# Designing an antibody against the RecR Toprim domain

The target is the Toprim domain of recombination protein RecR from Phytoplasma mali: STIMIVADNRDVYCFEKINHYHGLYHILGGLIDFSRCIKPENLNFNSLKDRLKTIKEIIIATNSTLEGEITATYSKKFLKKYLKDEKIKITKLAYGIP

The starting antibody Fv, numbered sequentially along each chain: VH: QVQLQESGPGLVKPSETLSLTCTVSGFSVSNYHLHWVRQAPGKGLEWLGVIEPNRSTYYNTPFTSRLTISVDTSKNQFSLKLSSVTAADTAVYYCARTEGTYIEHWGQGTLVTVSS VL: EIVLTQSPDFQSVTPKEKVTITCRASQSVYSLLHWYQQKPDQSPKLLIKHADELMSGIPSRFSGSGSGTDFTLTINSLEAEDAATYYCQQVAILPDTFGQGTKLEIK

Co-folded model of the target and the binder:
């Protein structure tokens, strides 16, 4: 099974409209932006770890803004901390989907 | 093979505008975060600013009134303009591209001297 | 603005010895800290990304550690070619900032 990490519901709508992805979604509720005091603890990372038990692939689909890249970086570190000893594929989308 | 190359005048008079161009190959300027960083002789690295794929720009605080970073997609170039220069702006100027959050690709740098 | 303070500013080192360079951030940058090496008349070269991830092609004698505010770059057995200036960079909060640099020389 596959889970895609996205910033908000609008991203889910966009990916569903393109209709190329058929896995699960995890909605973070925003992007990390320390200048606006949006920290990882303000986003849905803790609930993500509860969803990882049966996942074989994780796709990080945050946008190409500075906040999006920071969030992708943090997401990878967070996931590796909780997925050690697991052979789970983690990828980041190379193309920005609007 | 990703390449970045700075070009522009090596000598600029005080109070004038320093103008540099970074010509890139191996990627499109439209798709990456593009930075300017400078280094005064014998000094450390100083981050000047960045332009994002959506064309948003962010400048280091001392430069917000003097610095412009822009992109020319037709020439696959991005540029720096720094107005009202003084001797304190003498430095090697680097253009750079990030991969995610880190700078893996740097231009070779160009020395700009501000002198009468 | 996040200030990065490196220690030491300068160190003269005998080959084969272990070298430790520290970088302290004025507030947490999580793991969003990178290390660069710069030799005279050259562009900086990325050594370690995200605090502890060694870049491809960088010798394994280099390692990084830390998170939050305290970070360390270690060279376990110094080689003559490691004589250079080393910079940390944080990318957590704009403006991006660099440490003041640590210059290593060979005795």

All structures and effects on binding described here are computed predictions rather than measurements.

## The light-chain loops and heavy-chain CDR-H1 and CDR-H2

What does light-chain D52->K/A92->M do? It is predicted to impair binding severely. Light-chain D52 forms a salt bridge with target K77, and light-chain A92 rests against target F34. The mutant cannot be placed reliably, but repulsion between the two lysines is a plausible cause.

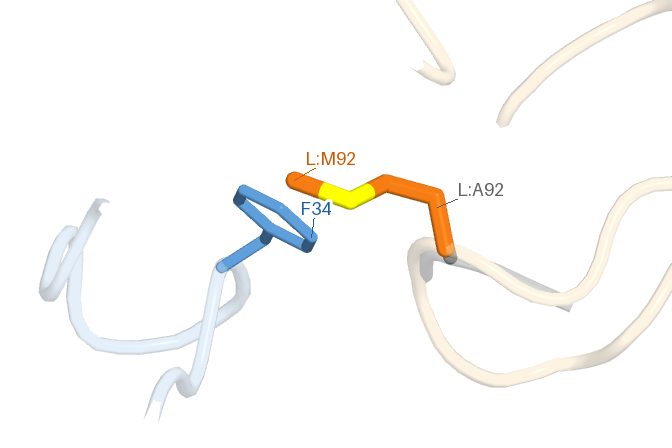
Light-chain A92->M near target F34, laid onto the earlier pose, with the old side chain gray, the new one orange and the target blue. Here and below, any dashes link polar atoms that lie close in one sampled model; the description keeps to bonds found in a majority of the models.

How does heavy-chain H33->G/light-chain Y30->F fare? The calculation strongly disfavors it and finds no dependable binding mode. Heavy-chain H33 hydrogen-bonds to the backbone of target S64 and L66, while light-chain Y30 lies against target F34 and P40. Glycine removes a whole side chain and phenylalanine only a hydroxyl, though either loss could matter.

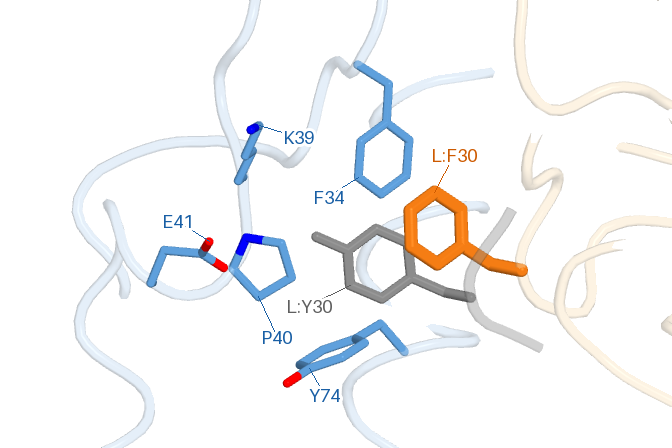
Light-chain Y30->F with target F34, K39, P40, E41 and Y74.

What about larger rings, with heavy-chain H33->W/light-chain A92->Y? These are expected to hurt badly. The original residues already touch the target, at S64 to L66 and at F34 respectively, so extra bulk may not fit. The mutant's own contacts are uncertain.

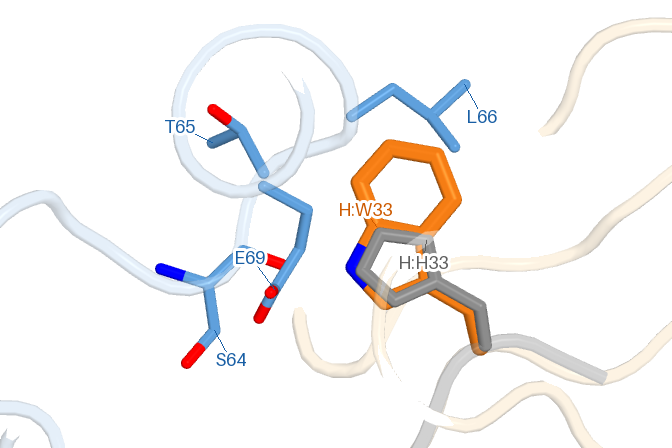
Heavy-chain H33->W, laid onto the earlier pose, with target S64, T65, L66 and E69.

Does the conservative pair light-chain Y30->F/E53->D make a difference? Predicted binding falls sharply, and no convincing pose emerges. Light-chain E53 also forms a salt bridge with target K77, which the shorter aspartate may struggle to reach. Both mutants carrying light-chain Y30->F do poorly, so the missing hydroxyl is another suspect.

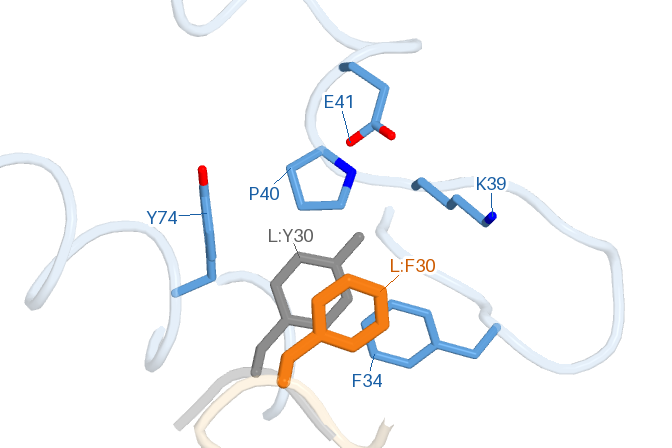
Light-chain Y30->F beside target F34, P40 and their neighbors.

What happens with smaller side chains, heavy-chain H33->S/light-chain L94->V? The pair is heavily disfavored by the calculation. Both original residues touch target L66, and trimming them may leave that leucine poorly covered, although the modelled complex is too uncertain to confirm this.

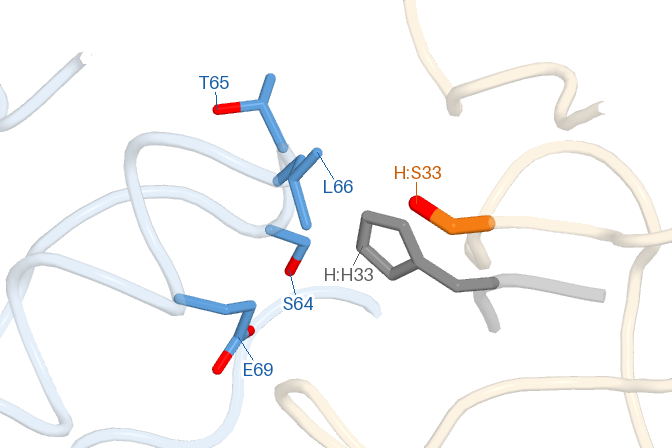
Heavy-chain H33->S with target S64, T65, L66 and E69.

What if two acids go, in heavy-chain E52->L/light-chain D52->G? This is predicted to impair binding greatly, so the starting design remains the current lead. Heavy-chain E52 sits near the like charge of target E67, but also hydrogen-bonds to the backbone of target L66. No reliable pose is found; losing that bond and a salt bridge to target K77 may outweigh any relief from repulsion.

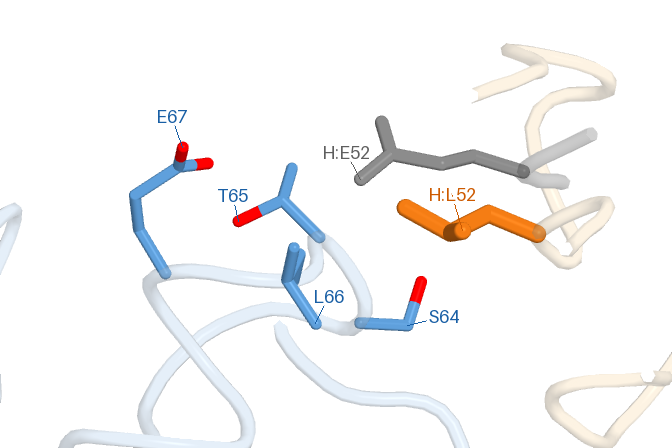
Heavy-chain E52->L with target S64 through E67.

How about heavy-chain H33->I/N54->S? It is predicted to improve binding and becomes the current lead. Isoleucine gives up histidine's hydrogen bonds but lies against target S64, T65 and L66, and heavy-chain N31 gains contact with target G96. Heavy-chain position 54 goes from grazing target T65 to having no stable contact. The fit of the branched, nonpolar isoleucine is therefore the likelier explanation, though neither substitution is tested alone.

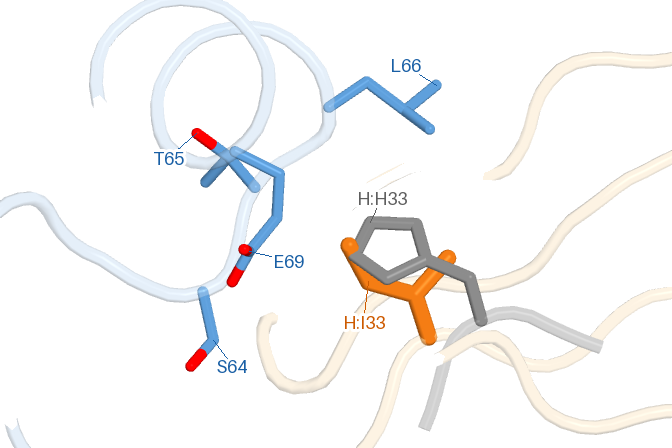
Heavy-chain H33->I with target S64, T65, L66 and E69.

What does heavy-chain E52->N/E99->M do on this background? The calculation strongly disfavors it. Asparagine keeps the contact with target T65 and the backbone bond to target L66 while removing the charge near target E67. Heavy-chain position 99, in CDR-H3, has no lasting target contact either way, and heavy-chain V50 newly touches target L66. These contacts do not explain the loss.

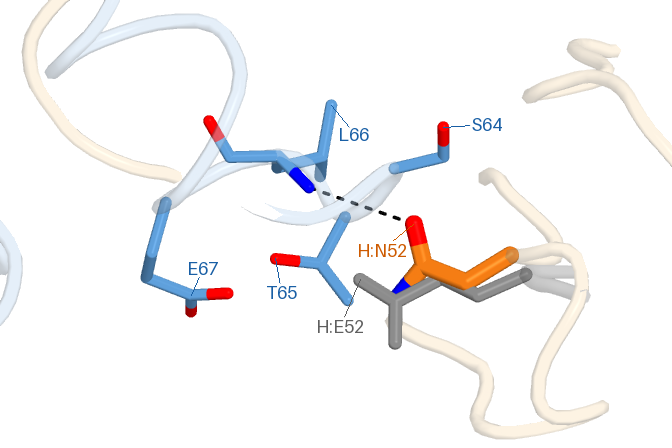
Heavy-chain E52->N with target S64 through E67.

## CDR-L1 and the surfaces around target F34 and K77

What comes of two valines, light-chain S31->V/L32->V? They are expected to hurt. Light-chain position 31 still touches target K77, but position 32 loses its hold on target F34 and I70. Valine is probably too short to span this hydrophobic patch.

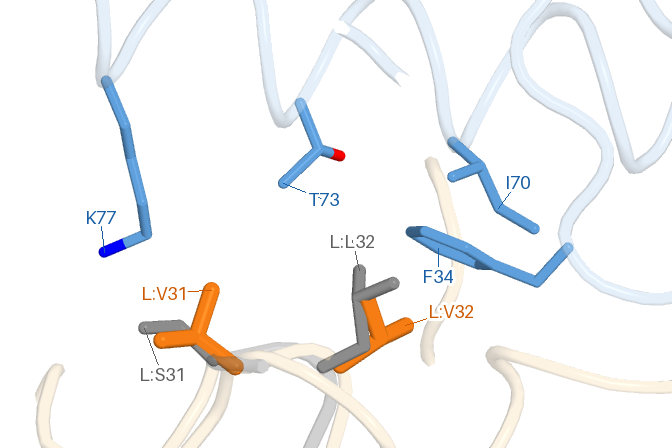
Light-chain S31->V/L32->V with target F34, I70, T73 and K77.

And the more polar light-chain Y30->Q/V91->E? Predicted binding is far weaker, with no trustworthy pose. In the current lead, light-chain Y30 leans on target F34, and light-chain V91, in CDR-L3, just brushes target I70. Removing an aromatic partner and placing a charge near a nonpolar surface could both be costly.

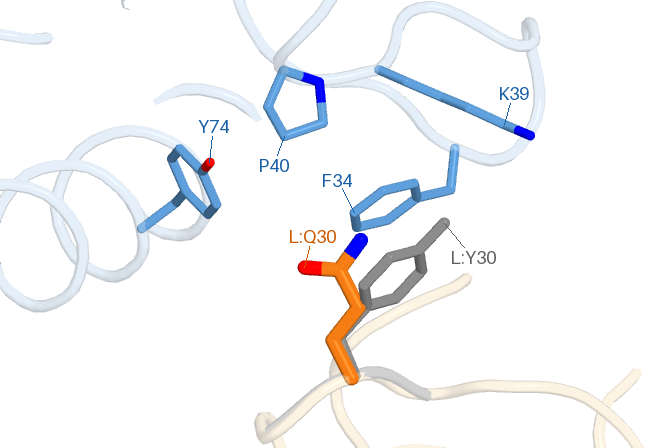
Light-chain Y30->Q, laid onto the earlier pose, with target F34, K39, P40 and Y74.

How does heavy-chain N31->H/light-chain D52->R compare? It is expected to hurt a great deal. The substitutions alter a residue touching target G96 and reverse the charge of a salt-bridge partner of target K77. The new arrangement is unresolved, but arginine may repel K77, as suspected for lysine earlier.

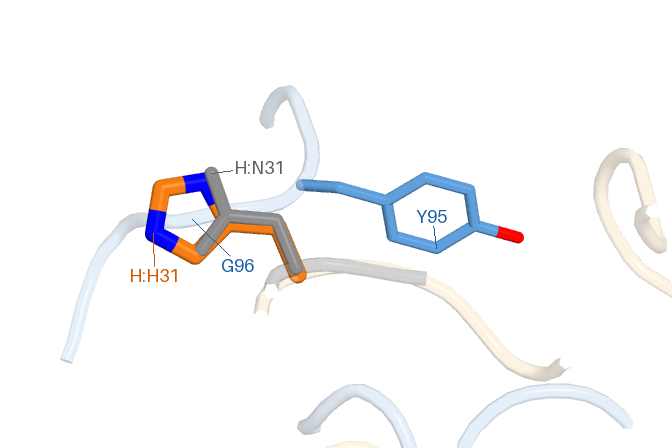
Heavy-chain N31->H, laid onto the earlier pose, with target Y95 and G96.

What is the effect of heavy-chain Y58->H/light-chain S31->D? The calculation favors it, and both substitutions join the current lead. Aspartate keeps serine's contact with target K77 and adds a salt bridge. In CDR-H2, histidine settles against target L66, whereas the tyrosine has no stable contact in the preceding lead. Heavy-chain N31 also shifts from target G96 to Y95. The gain could come from charge pairing, better coverage of the leucine, or both.

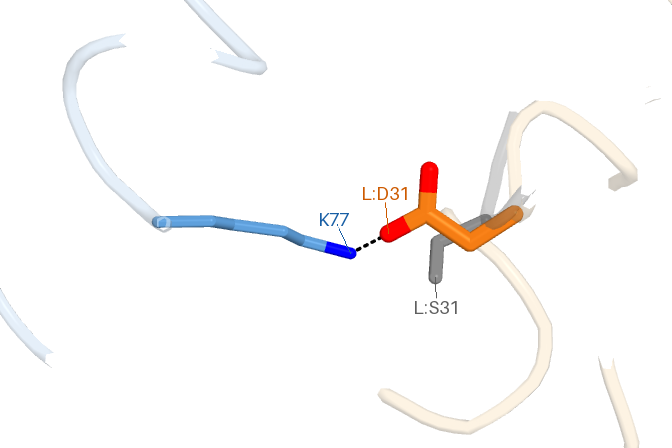
Light-chain S31->D beside target K77.

## The CDR3 loops and the target helix from L66 to K77

Where does light-chain Y30->L/V91->F take the design? It is predicted to impair binding severely. Leucine still touches target F34, and phenylalanine reaches target L66 where valine only skims target I70. However, heavy-chain I33 loses target L66 and heavy-chain T101 loses target E69, suggesting that the new ring displaces existing contacts.

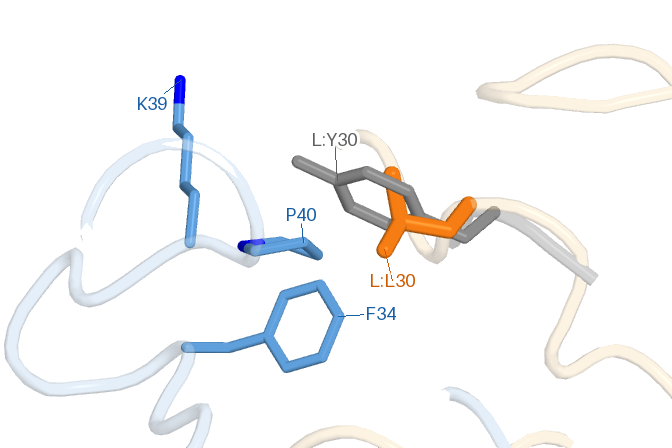
Light-chain Y30->L with target F34, K39 and P40.

What about heavy-chain P53->S/T101->Y? This mutant is strongly disfavored by the calculation, and its placement is unclear. Heavy-chain P53 meets target S64, while heavy-chain T101, in CDR-H3, sits against target E69 and I70. Serine may loosen CDR-H2, and tyrosine may crowd the target helix.

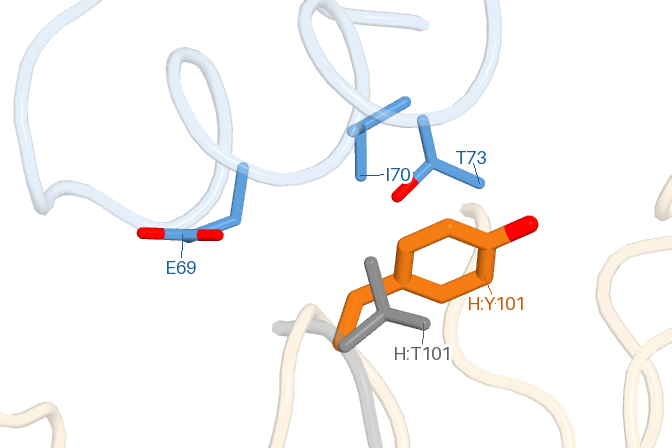
Heavy-chain T101->Y with target E69, I70 and T73.

Do new charges matter in heavy-chain N31->D/light-chain L94->R? Predicted binding is about the same, and the current lead stays. Heavy-chain position 31 trades its contact with target Y95 for a faint one with target S64, and heavy-chain I33 loses target L66. Arginine preserves the light-chain contact with that leucine, perhaps through its long hydrocarbon stem.

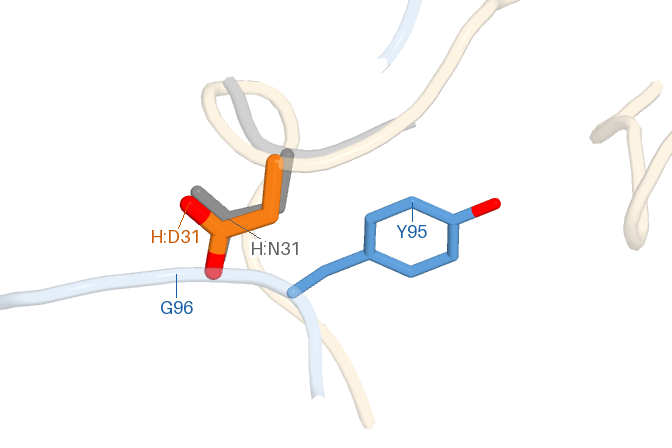
Heavy-chain N31->D with target Y95 and G96.

How does the hydrophobic pair light-chain D31->L/L94->F perform? It is expected to hurt. Leucine still touches target K77 but cannot form the salt bridge, and light-chain H50 also loses contact with that lysine. Since phenylalanine maintains the contact with target L66, the changes around K77 are the more likely cause.

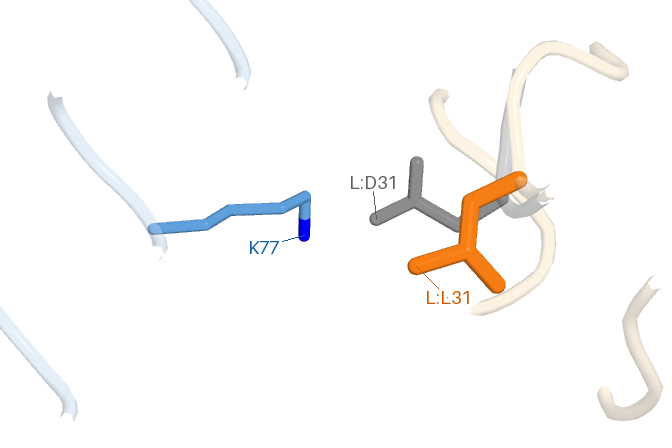
Light-chain D31->L beside target K77.

## The target loop at S64 and T65

What happens with polar side chains in heavy-chain I33->Q/P53->S? They are predicted to impair binding greatly. Glutamine replaces nonpolar contacts with hydrogen bonds to the backbone of target S64 and T65 while still touching L66, and serine bonds to target S64. Heavy-chain E52 gains packing against target L66, but light-chain L32 loses target F34 and light-chain H50 loses target K77. The new bonds may come at the expense of fit across the interface.

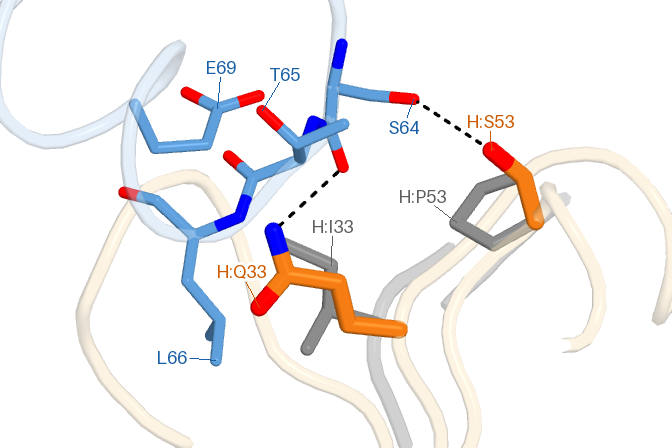
Heavy-chain I33->Q/P53->S with target S64, T65, L66 and E69.

## The whole interface

The best design carries heavy-chain H33->I/N54->S/Y58->H and light-chain S31->D. It is predicted to bind far better than the starting antibody, with a confidently modelled interface.

Its sequence: VH: QVQLQESGPGLVKPSETLSLTCTVSGFSVSNYILHWVRQAPGKGLEWLGVIEPSRSTHYNTPFTSRLTISVDTSKNQFSLKLSSVTAADTAVYYCARTEGTYIEHWGQGTLVTVSS VL: EIVLTQSPDFQSVTPKEKVTITCRASQSVYDLLHWYQQKPDQSPKLLIKHADELMSGIPSRFSGSGSGTDFTLTINSLEAEDAATYYCQQVAILPDTFGQGTKLEIK

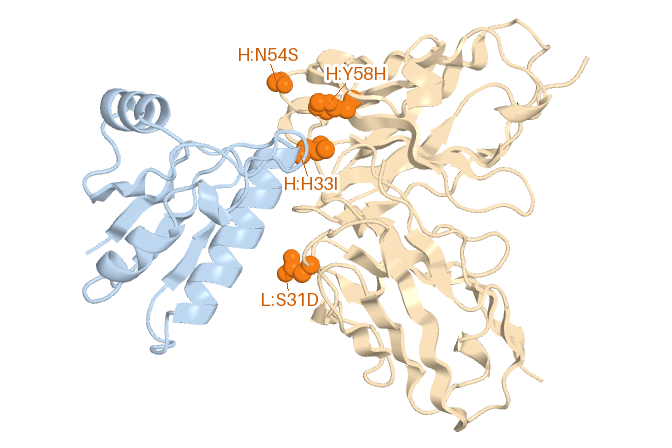
The final complex, with the target pale blue, the antibody pale orange and side chains that differ from the start as orange spheres.

Because substitutions come in pairs, the preferences at single positions are inferences. Around target S64 to L66, the predictions favor a medium-sized nonpolar side chain at heavy-chain 33, supported by heavy-chain P53 and H58 and the backbone hydrogen bond from heavy-chain E52. Light-chain L94 also covers target L66, and arginine appears tolerated in its place.

Around target K77, they favor acids at light-chain 31, 52 and 53, with light-chain H50 alongside, although D31 and E53 supply the salt bridges in the final model. Around target F34 and I70, they favor keeping the aromatic light-chain Y30, the hydrophobic light-chain L32 and I93, and the compact heavy-chain T101.

The predictions argue against positive charges facing target K77, a shorter side chain at light-chain 32, and bulky rings at heavy-chain 33 or 101 and light-chain 91 or 92. They also disfavor mutants that gain hydrogen bonds to the target loop while giving up contact with target F34 and K77.